Side-chain replacements in a minibinder against thymidylate kinase

The target was thymidylate kinase from Actinomycetes: MNVEGTNGVGKTHLSRQAAERLGPRCVPLVELPDAPPAGLPGQVIAALHQDGDLFLRTGHPRTETLLLMGLQVHRFESLGPVTPGQVVLEDRGPHSVAIYQAAVLAETEQHSDEQALTTAWHILSTIESWRPQPTATILLFDDPRRCLQRFEQRIGRTATASERSLMARADRLYRLLAHTQQGQYYVLDRQQVDEPHAVAFITDVCQRAAAAATPKGAVPCPTGT

The starting minibinder had 63 residues: QSNFKSKEARVEALKLGAAFLRELKEKRKGKKNPEEFAAFADLVVELLLSDVRQLEREIAAEQ

All structures and outcomes were predicted by computation, and none was measured experimentally.

(1) With isoleucine in place of Phe20 and methionine in place of Leu21, the binder's predicted hold was far looser than that of the starting baseline. In its first helix, Phe20 had lain against target Leu40, Pro41, Val44, Gly70, Leu71 and His74, and Leu21 against target Leu67. No reliable pose emerged, perhaps because isoleucine could not fill the ring's largely hydrophobic site.

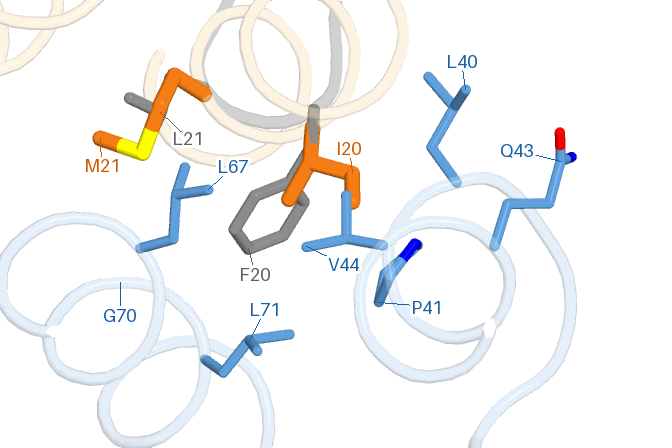
Isoleucine and methionine (orange) in place of Phe20 and Leu21 (gray), overlaid on the earlier pose near target Val44, Leu67 and Leu71 (blue). Each close-up shows one of several predicted models, with close polar atoms joined by dashes; only those that persist from model to model count as bonds in the text.

(2) Methionine in place of Arg10 was predicted to underperform the baseline. It still rested on target His60 but lost arginine's hydrogen bond to it, suggesting that this target loop favored a polar partner.

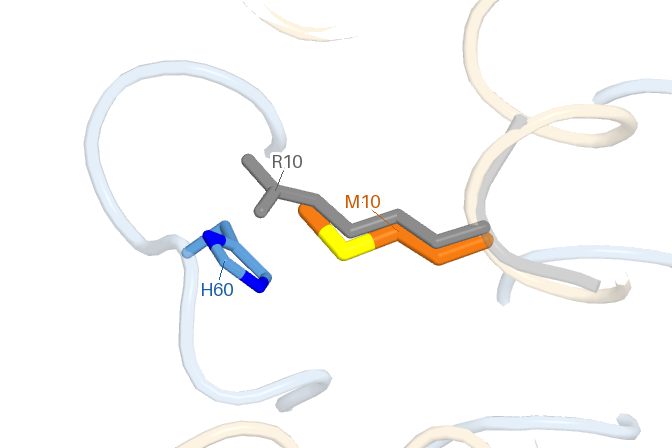
Methionine in place of Arg10, beside target His60.

(3) The design with glutamate in place of Arg10 and asparagine in place of Glu12 was predicted to grip more tightly, and became the baseline. Glu10 hydrogen-bonded to target His60 and additionally to the Gly59 backbone, while Asn12 grazed target Ala47 from a previously unengaged position. Binder Phe4 gained target Leu48 and Gly52, and binder Lys5 formed a backbone hydrogen bond with target Asp51. Better anchoring to this loop probably helped, although neither replacement was tested alone.

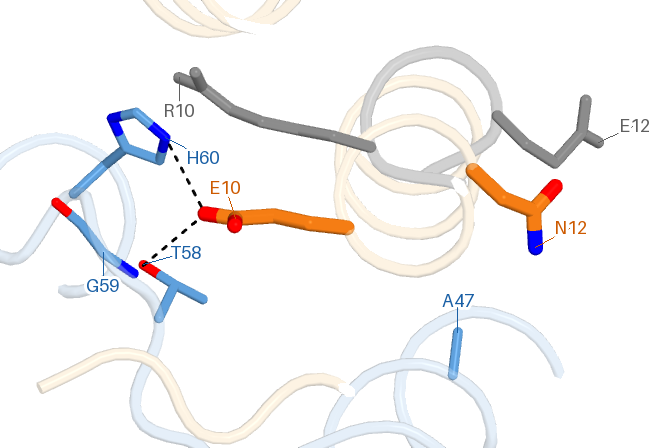
Glutamate and asparagine in place of Arg10 and Glu12, near target Ala47, Gly59 and His60.

(4) With tryptophan in place of both Asn33 and Phe40, the modelled hold was far looser than the baseline's. Trp40 kept the same target partners, Leu66, Met69 and Trp130, whereas Trp33 traded a hydrogen bond to the target's Ser129 backbone for contact with Glu77. Binder Arg28 lost target Val73 and Trp130, possibly displaced by the added bulk.

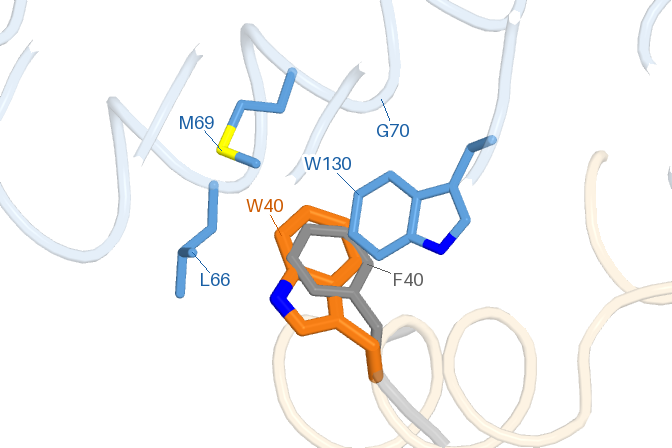
Tryptophan in place of Phe40, near target Leu66, Met69 and Trp130.

(5) Glutamine in place of Asn3 and threonine in place of Leu47 were assessed together, and the binder was predicted to perform like the baseline, which was retained. Gln3 lay against target Asp53 and Arg57, without asparagine's hydrogen bond to Asp53. Leu47 had only brushed target Thr63 and Leu66, so threonine, still brushing Thr63, presumably sacrificed little.

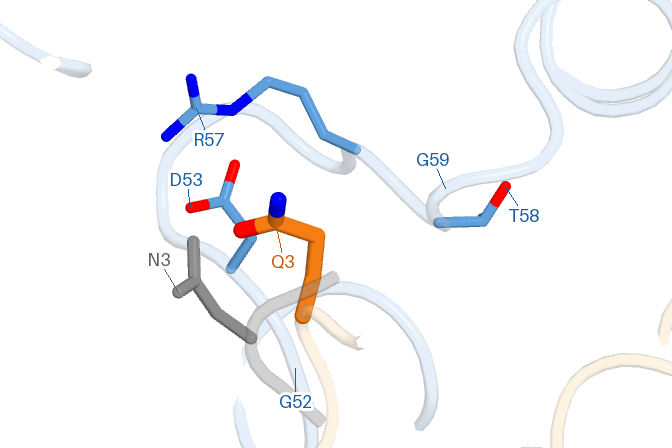
Glutamine in place of Asn3, near target Asp53 and Arg57.

(6) The binder with glycine in place of Val44 gripped more tightly in the prediction and was carried forward. Valine, in the second helix, had packed against target Leu66, which glycine scarcely reached, and binder Leu21 lost its packing with target Leu67. These contacts did not explain the gain, and glycine usually destabilizes helices.

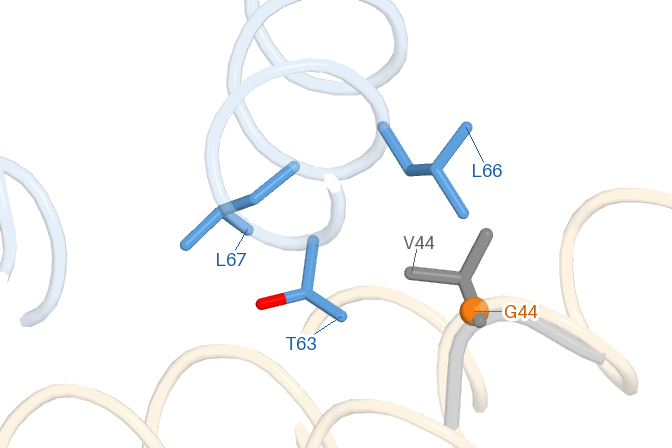
Glycine in place of binder Val44, near target Thr63, Leu66 and Leu67.

(7) Glutamine in place of Glu10 and alanine in place of Gly17 left the computed hold neither firmer nor looser, and were not kept. The hydrogen bond from position 10 moved from the target's Gly59 backbone to that of Thr58, suggesting that polarity mattered more than charge. Ala17 settled against target Leu67, which glycine had only grazed.

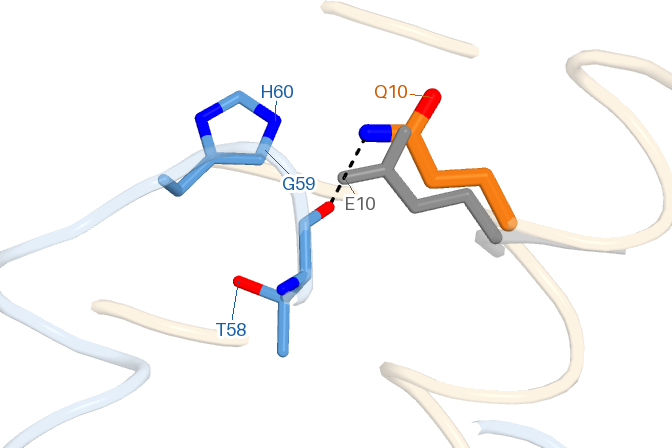
Glutamine in place of Glu10, near target Thr58, Gly59 and His60.

(8) Leucine in place of Phe4 was predicted to underperform the baseline. From the binder's N-terminal loop, the ring had nestled against target Leu48, Asp51, Gly52 and Thr58, whereas leucine made no lasting contact. Binder Asn3 and Lys5 also lost their hydrogen bonds to target Asp53 and Asp51, so the ring appeared to anchor its neighbors in a way that hydrophobicity alone could not.

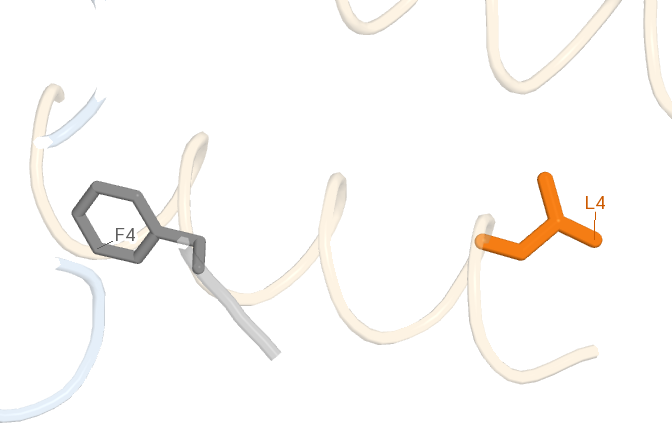
Leucine in place of Phe4, with the earlier binder overlaid on the new pose and no target residue close enough to draw.

(9) The design with asparagine in place of Phe4 and phenylalanine in place of Leu21 was expected to grip less tightly. The small, polar Asn4 kept none of the ring's contacts, and the neighboring hydrogen bonds again disappeared. Phe21 packed against target Leu66 and Leu67, where leucine had made only glancing contact, but apparently could not compensate.

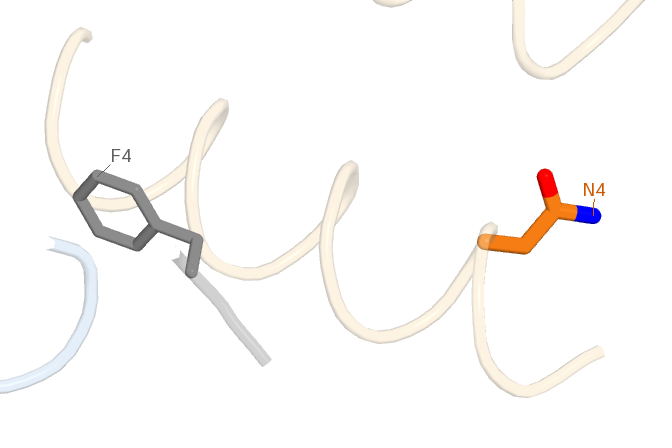
Asparagine in place of Phe4, with the earlier binder overlaid on the new pose and no target residue nearby.

(10) With glutamate in place of Phe4 and methionine in place of Glu23, the predicted hold was far looser than the baseline's. Glu4 found no stable partner, and its charge may have been unwelcome near target Asp51 and Asp53. Met23 kept contact with target Leu40 and added Pro41, but its own effect was not isolated.

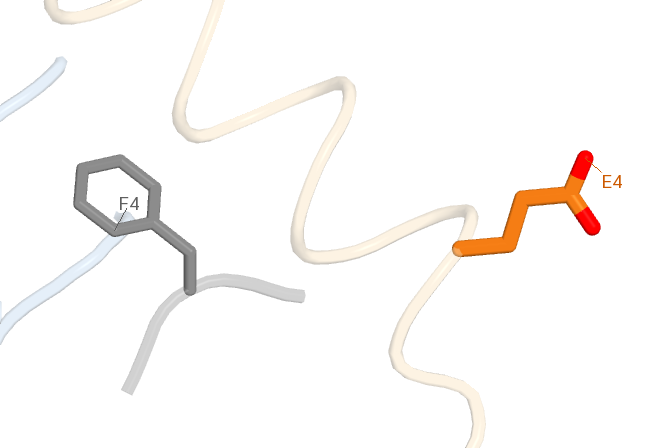
Glutamate in place of Phe4, with the earlier binder overlaid on the new pose and no target residue in range.

(11) Lysine in place of Leu16, assessed with phenylalanine in place of Leu55, underperformed the baseline in the prediction. Leu16 had lain against target Gln43 and Val44; lysine hydrogen-bonded to the former but left the latter. Phe55 met target His60 as leucine had, so lost hydrophobic contact at position 16 was a plausible, unproven cause.

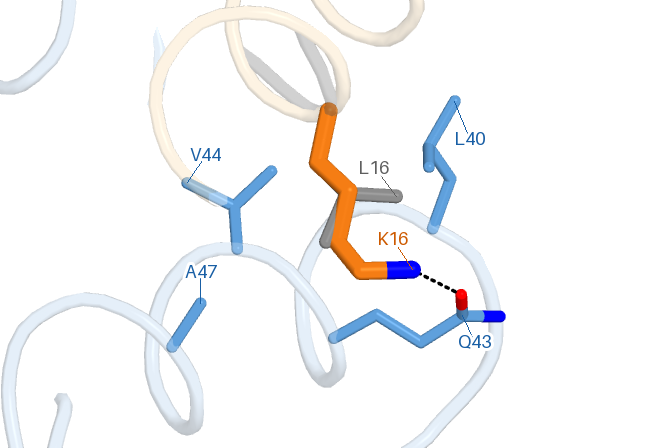
Lysine in place of Leu16, near target Gln43 and Val44.

(12) The binder with leucine in place of Ala13 and arginine in place of Glu23 was modelled as gripping less tightly. Position 23 stayed on target Leu40, while Leu13 extended beyond target Ala47 to target Leu48. Binder Phe4 lost that same leucine and binder Asn3 lost target Asp53, suggesting that the larger side chain crowded the N-terminal anchor.

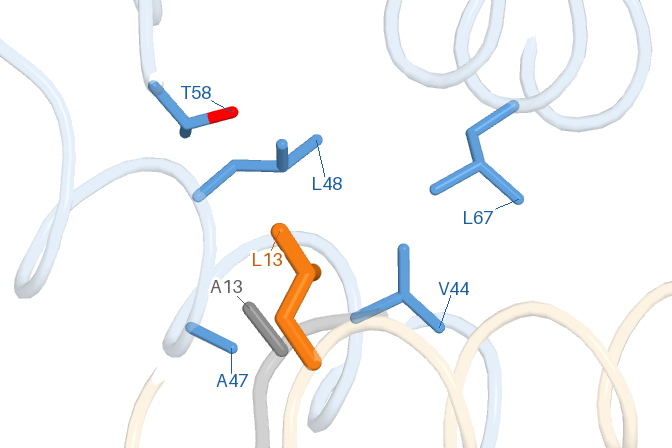
Leucine in place of Ala13, near target Ala47, Leu48 and Thr58.

(13) With asparagine in place of Glu23, the predicted hold was neither firmer nor looser, and the baseline stood. The shorter side chain hardly reached target Leu40, implying that glutamate's packing there had contributed little.

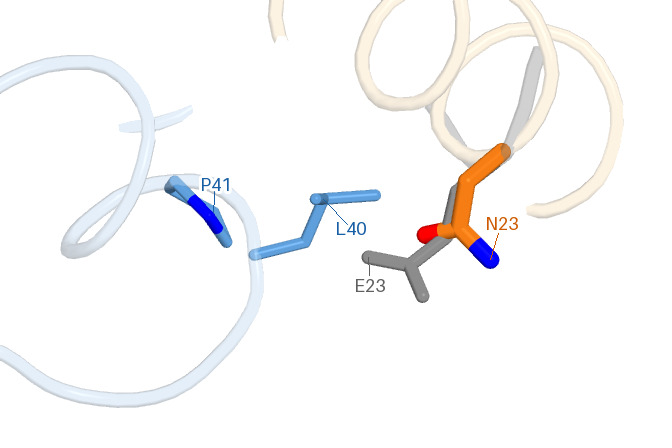
Asparagine in place of Glu23, near target Leu40 and Pro41.

(14) A binder with methionine in place of Leu47 and alanine in place of Leu48 was predicted to outperform the baseline, and succeeded it. Leu47 had rested on target Thr63, whereas the longer, flexible methionine lay against target Arg62 and Leu66. Position 48 skimmed target Thr63 before and after. Binder Leu21 and Leu43 gained target Leu67 and Leu66, respectively, although binder Phe20 lost target Leu67 and binder Leu55 lost target His60. Together, the replacements may have improved the fit along this target helix.

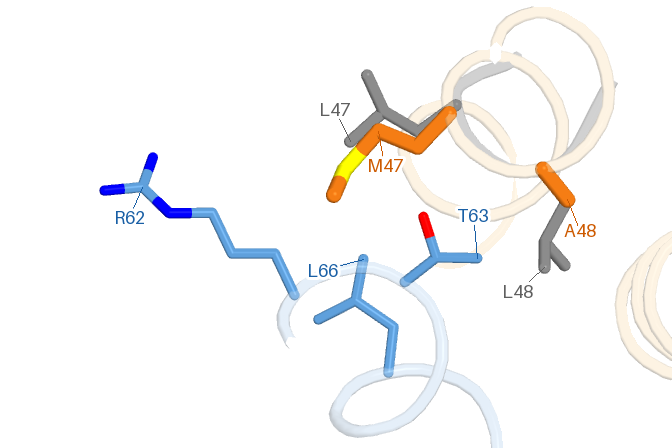
Methionine and alanine in place of binder Leu47 and Leu48, near target Arg62, Thr63 and Leu66.

(15) The design with tyrosine in place of Asn3 and phenylalanine in place of Met47 was predicted to grip about as tightly, and was not adopted. Tyr3 gave up a hydrogen bond to target Asp53 while spreading over target Arg57, Thr58 and Gly59. Phe47 added target Thr63 to methionine's partners. The broader aromatic contact brought no evident benefit.

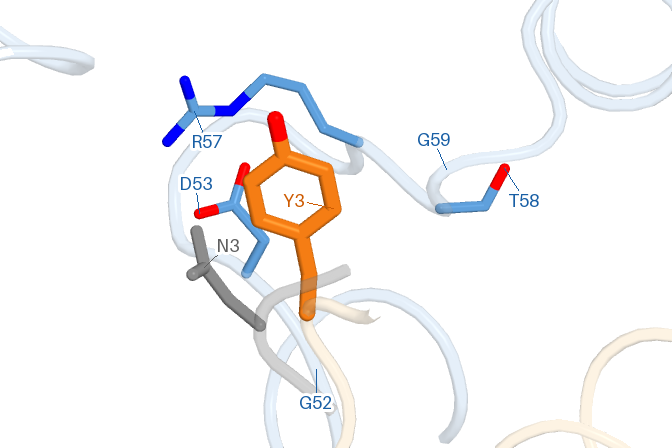
Tyrosine in place of Asn3, near target Asp53, Arg57 and Thr58.

(16) With arginine in place of Phe4 and glutamate in place of Arg28, the computed hold was far looser than the baseline's. Neither new residue engaged the target steadily. Arg28 had formed a salt bridge with target Glu77, packed against Val73 and Trp130, and hydrogen-bonded to the latter's backbone. Reversing its charge probably compounded the loss of the Phe4 ring.

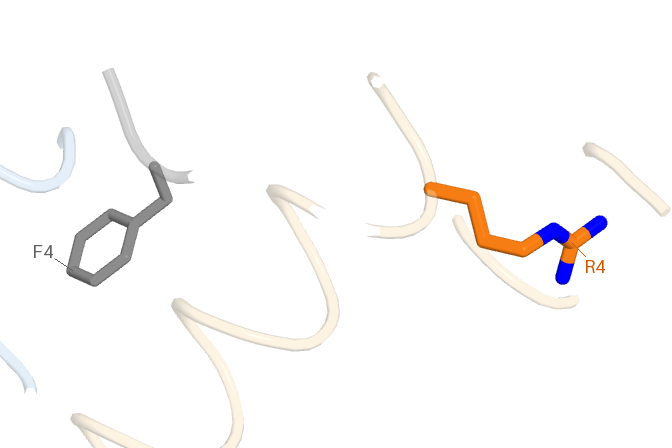
Arginine in place of Phe4, with the earlier binder overlaid on the new pose and no target residue nearby.

(17) Aspartate in place of Phe20 and isoleucine in place of Phe37 were predicted to underperform the baseline by a wide margin. The binder could not be placed reliably. A short, charged side chain presumably suited Phe20's hydrophobic site poorly, although removing the Phe37 ring from target Val73 and Trp130 may also have contributed.

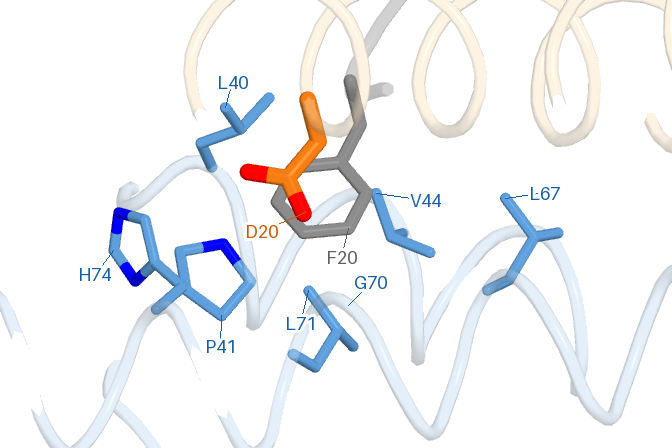
Aspartate in place of Phe20, with target Pro41, Val44, Leu71 and His74.

(18) The binder with isoleucine in place of Glu36 was expected to grip about as tightly as the baseline, which remained unchanged. Both side chains lay against target Trp130, suggesting that this contact did not depend on charge.

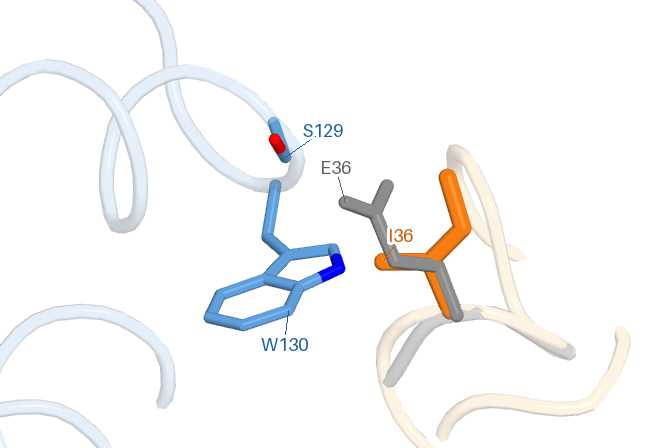
Isoleucine in place of Glu36, near target Ser129 and Trp130.

The best overall was design 14, which carried Glu10, Asn12, Gly44, Met47 and Ala48 and was predicted to bind far better than the starting binder, with a confidently modelled interface: QSNFKSKEAEVNALKLGAAFLRELKEKRKGKKNPEEFAAFADLGVEMALSDVRQLEREIAAEQ

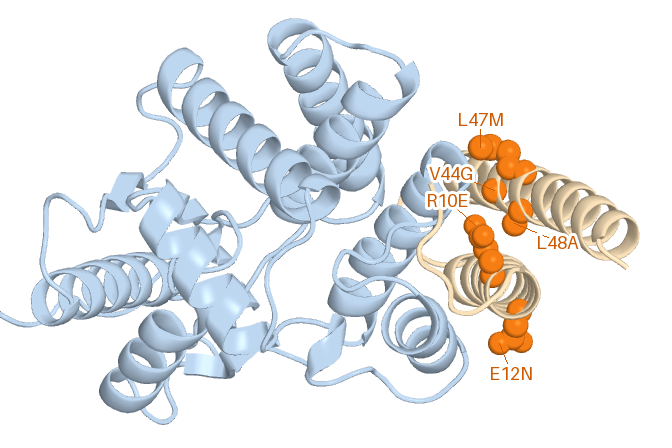
The final complex, with the target pale blue, the binder pale orange and side chains differing from the start as orange spheres.

Overall, the predictions favored a binder with phenylalanine at position 4, against target Leu48 and the following loop, and at position 20, among target Pro41, Val44, Gly70, Leu71 and His74. They also favored arginine at 28, facing target Glu77 and Trp130, and a hydrogen-bonding glutamate or glutamine at 10, facing target Thr58 to His60. On the binder's second helix they preferred glycine at 44, and methionine or phenylalanine at 47 alongside alanine at 48, while positions 23 and 36 tolerated the single replacements tried. They disfavored removing either anchoring ring, a nonpolar residue at 10, reversed charge at 28, lysine at 16, and added bulk at 13 or at 33 and 40. Of these preferences, only those at 4, 10 and 44 had support from single replacements; the others were inferred from pairs.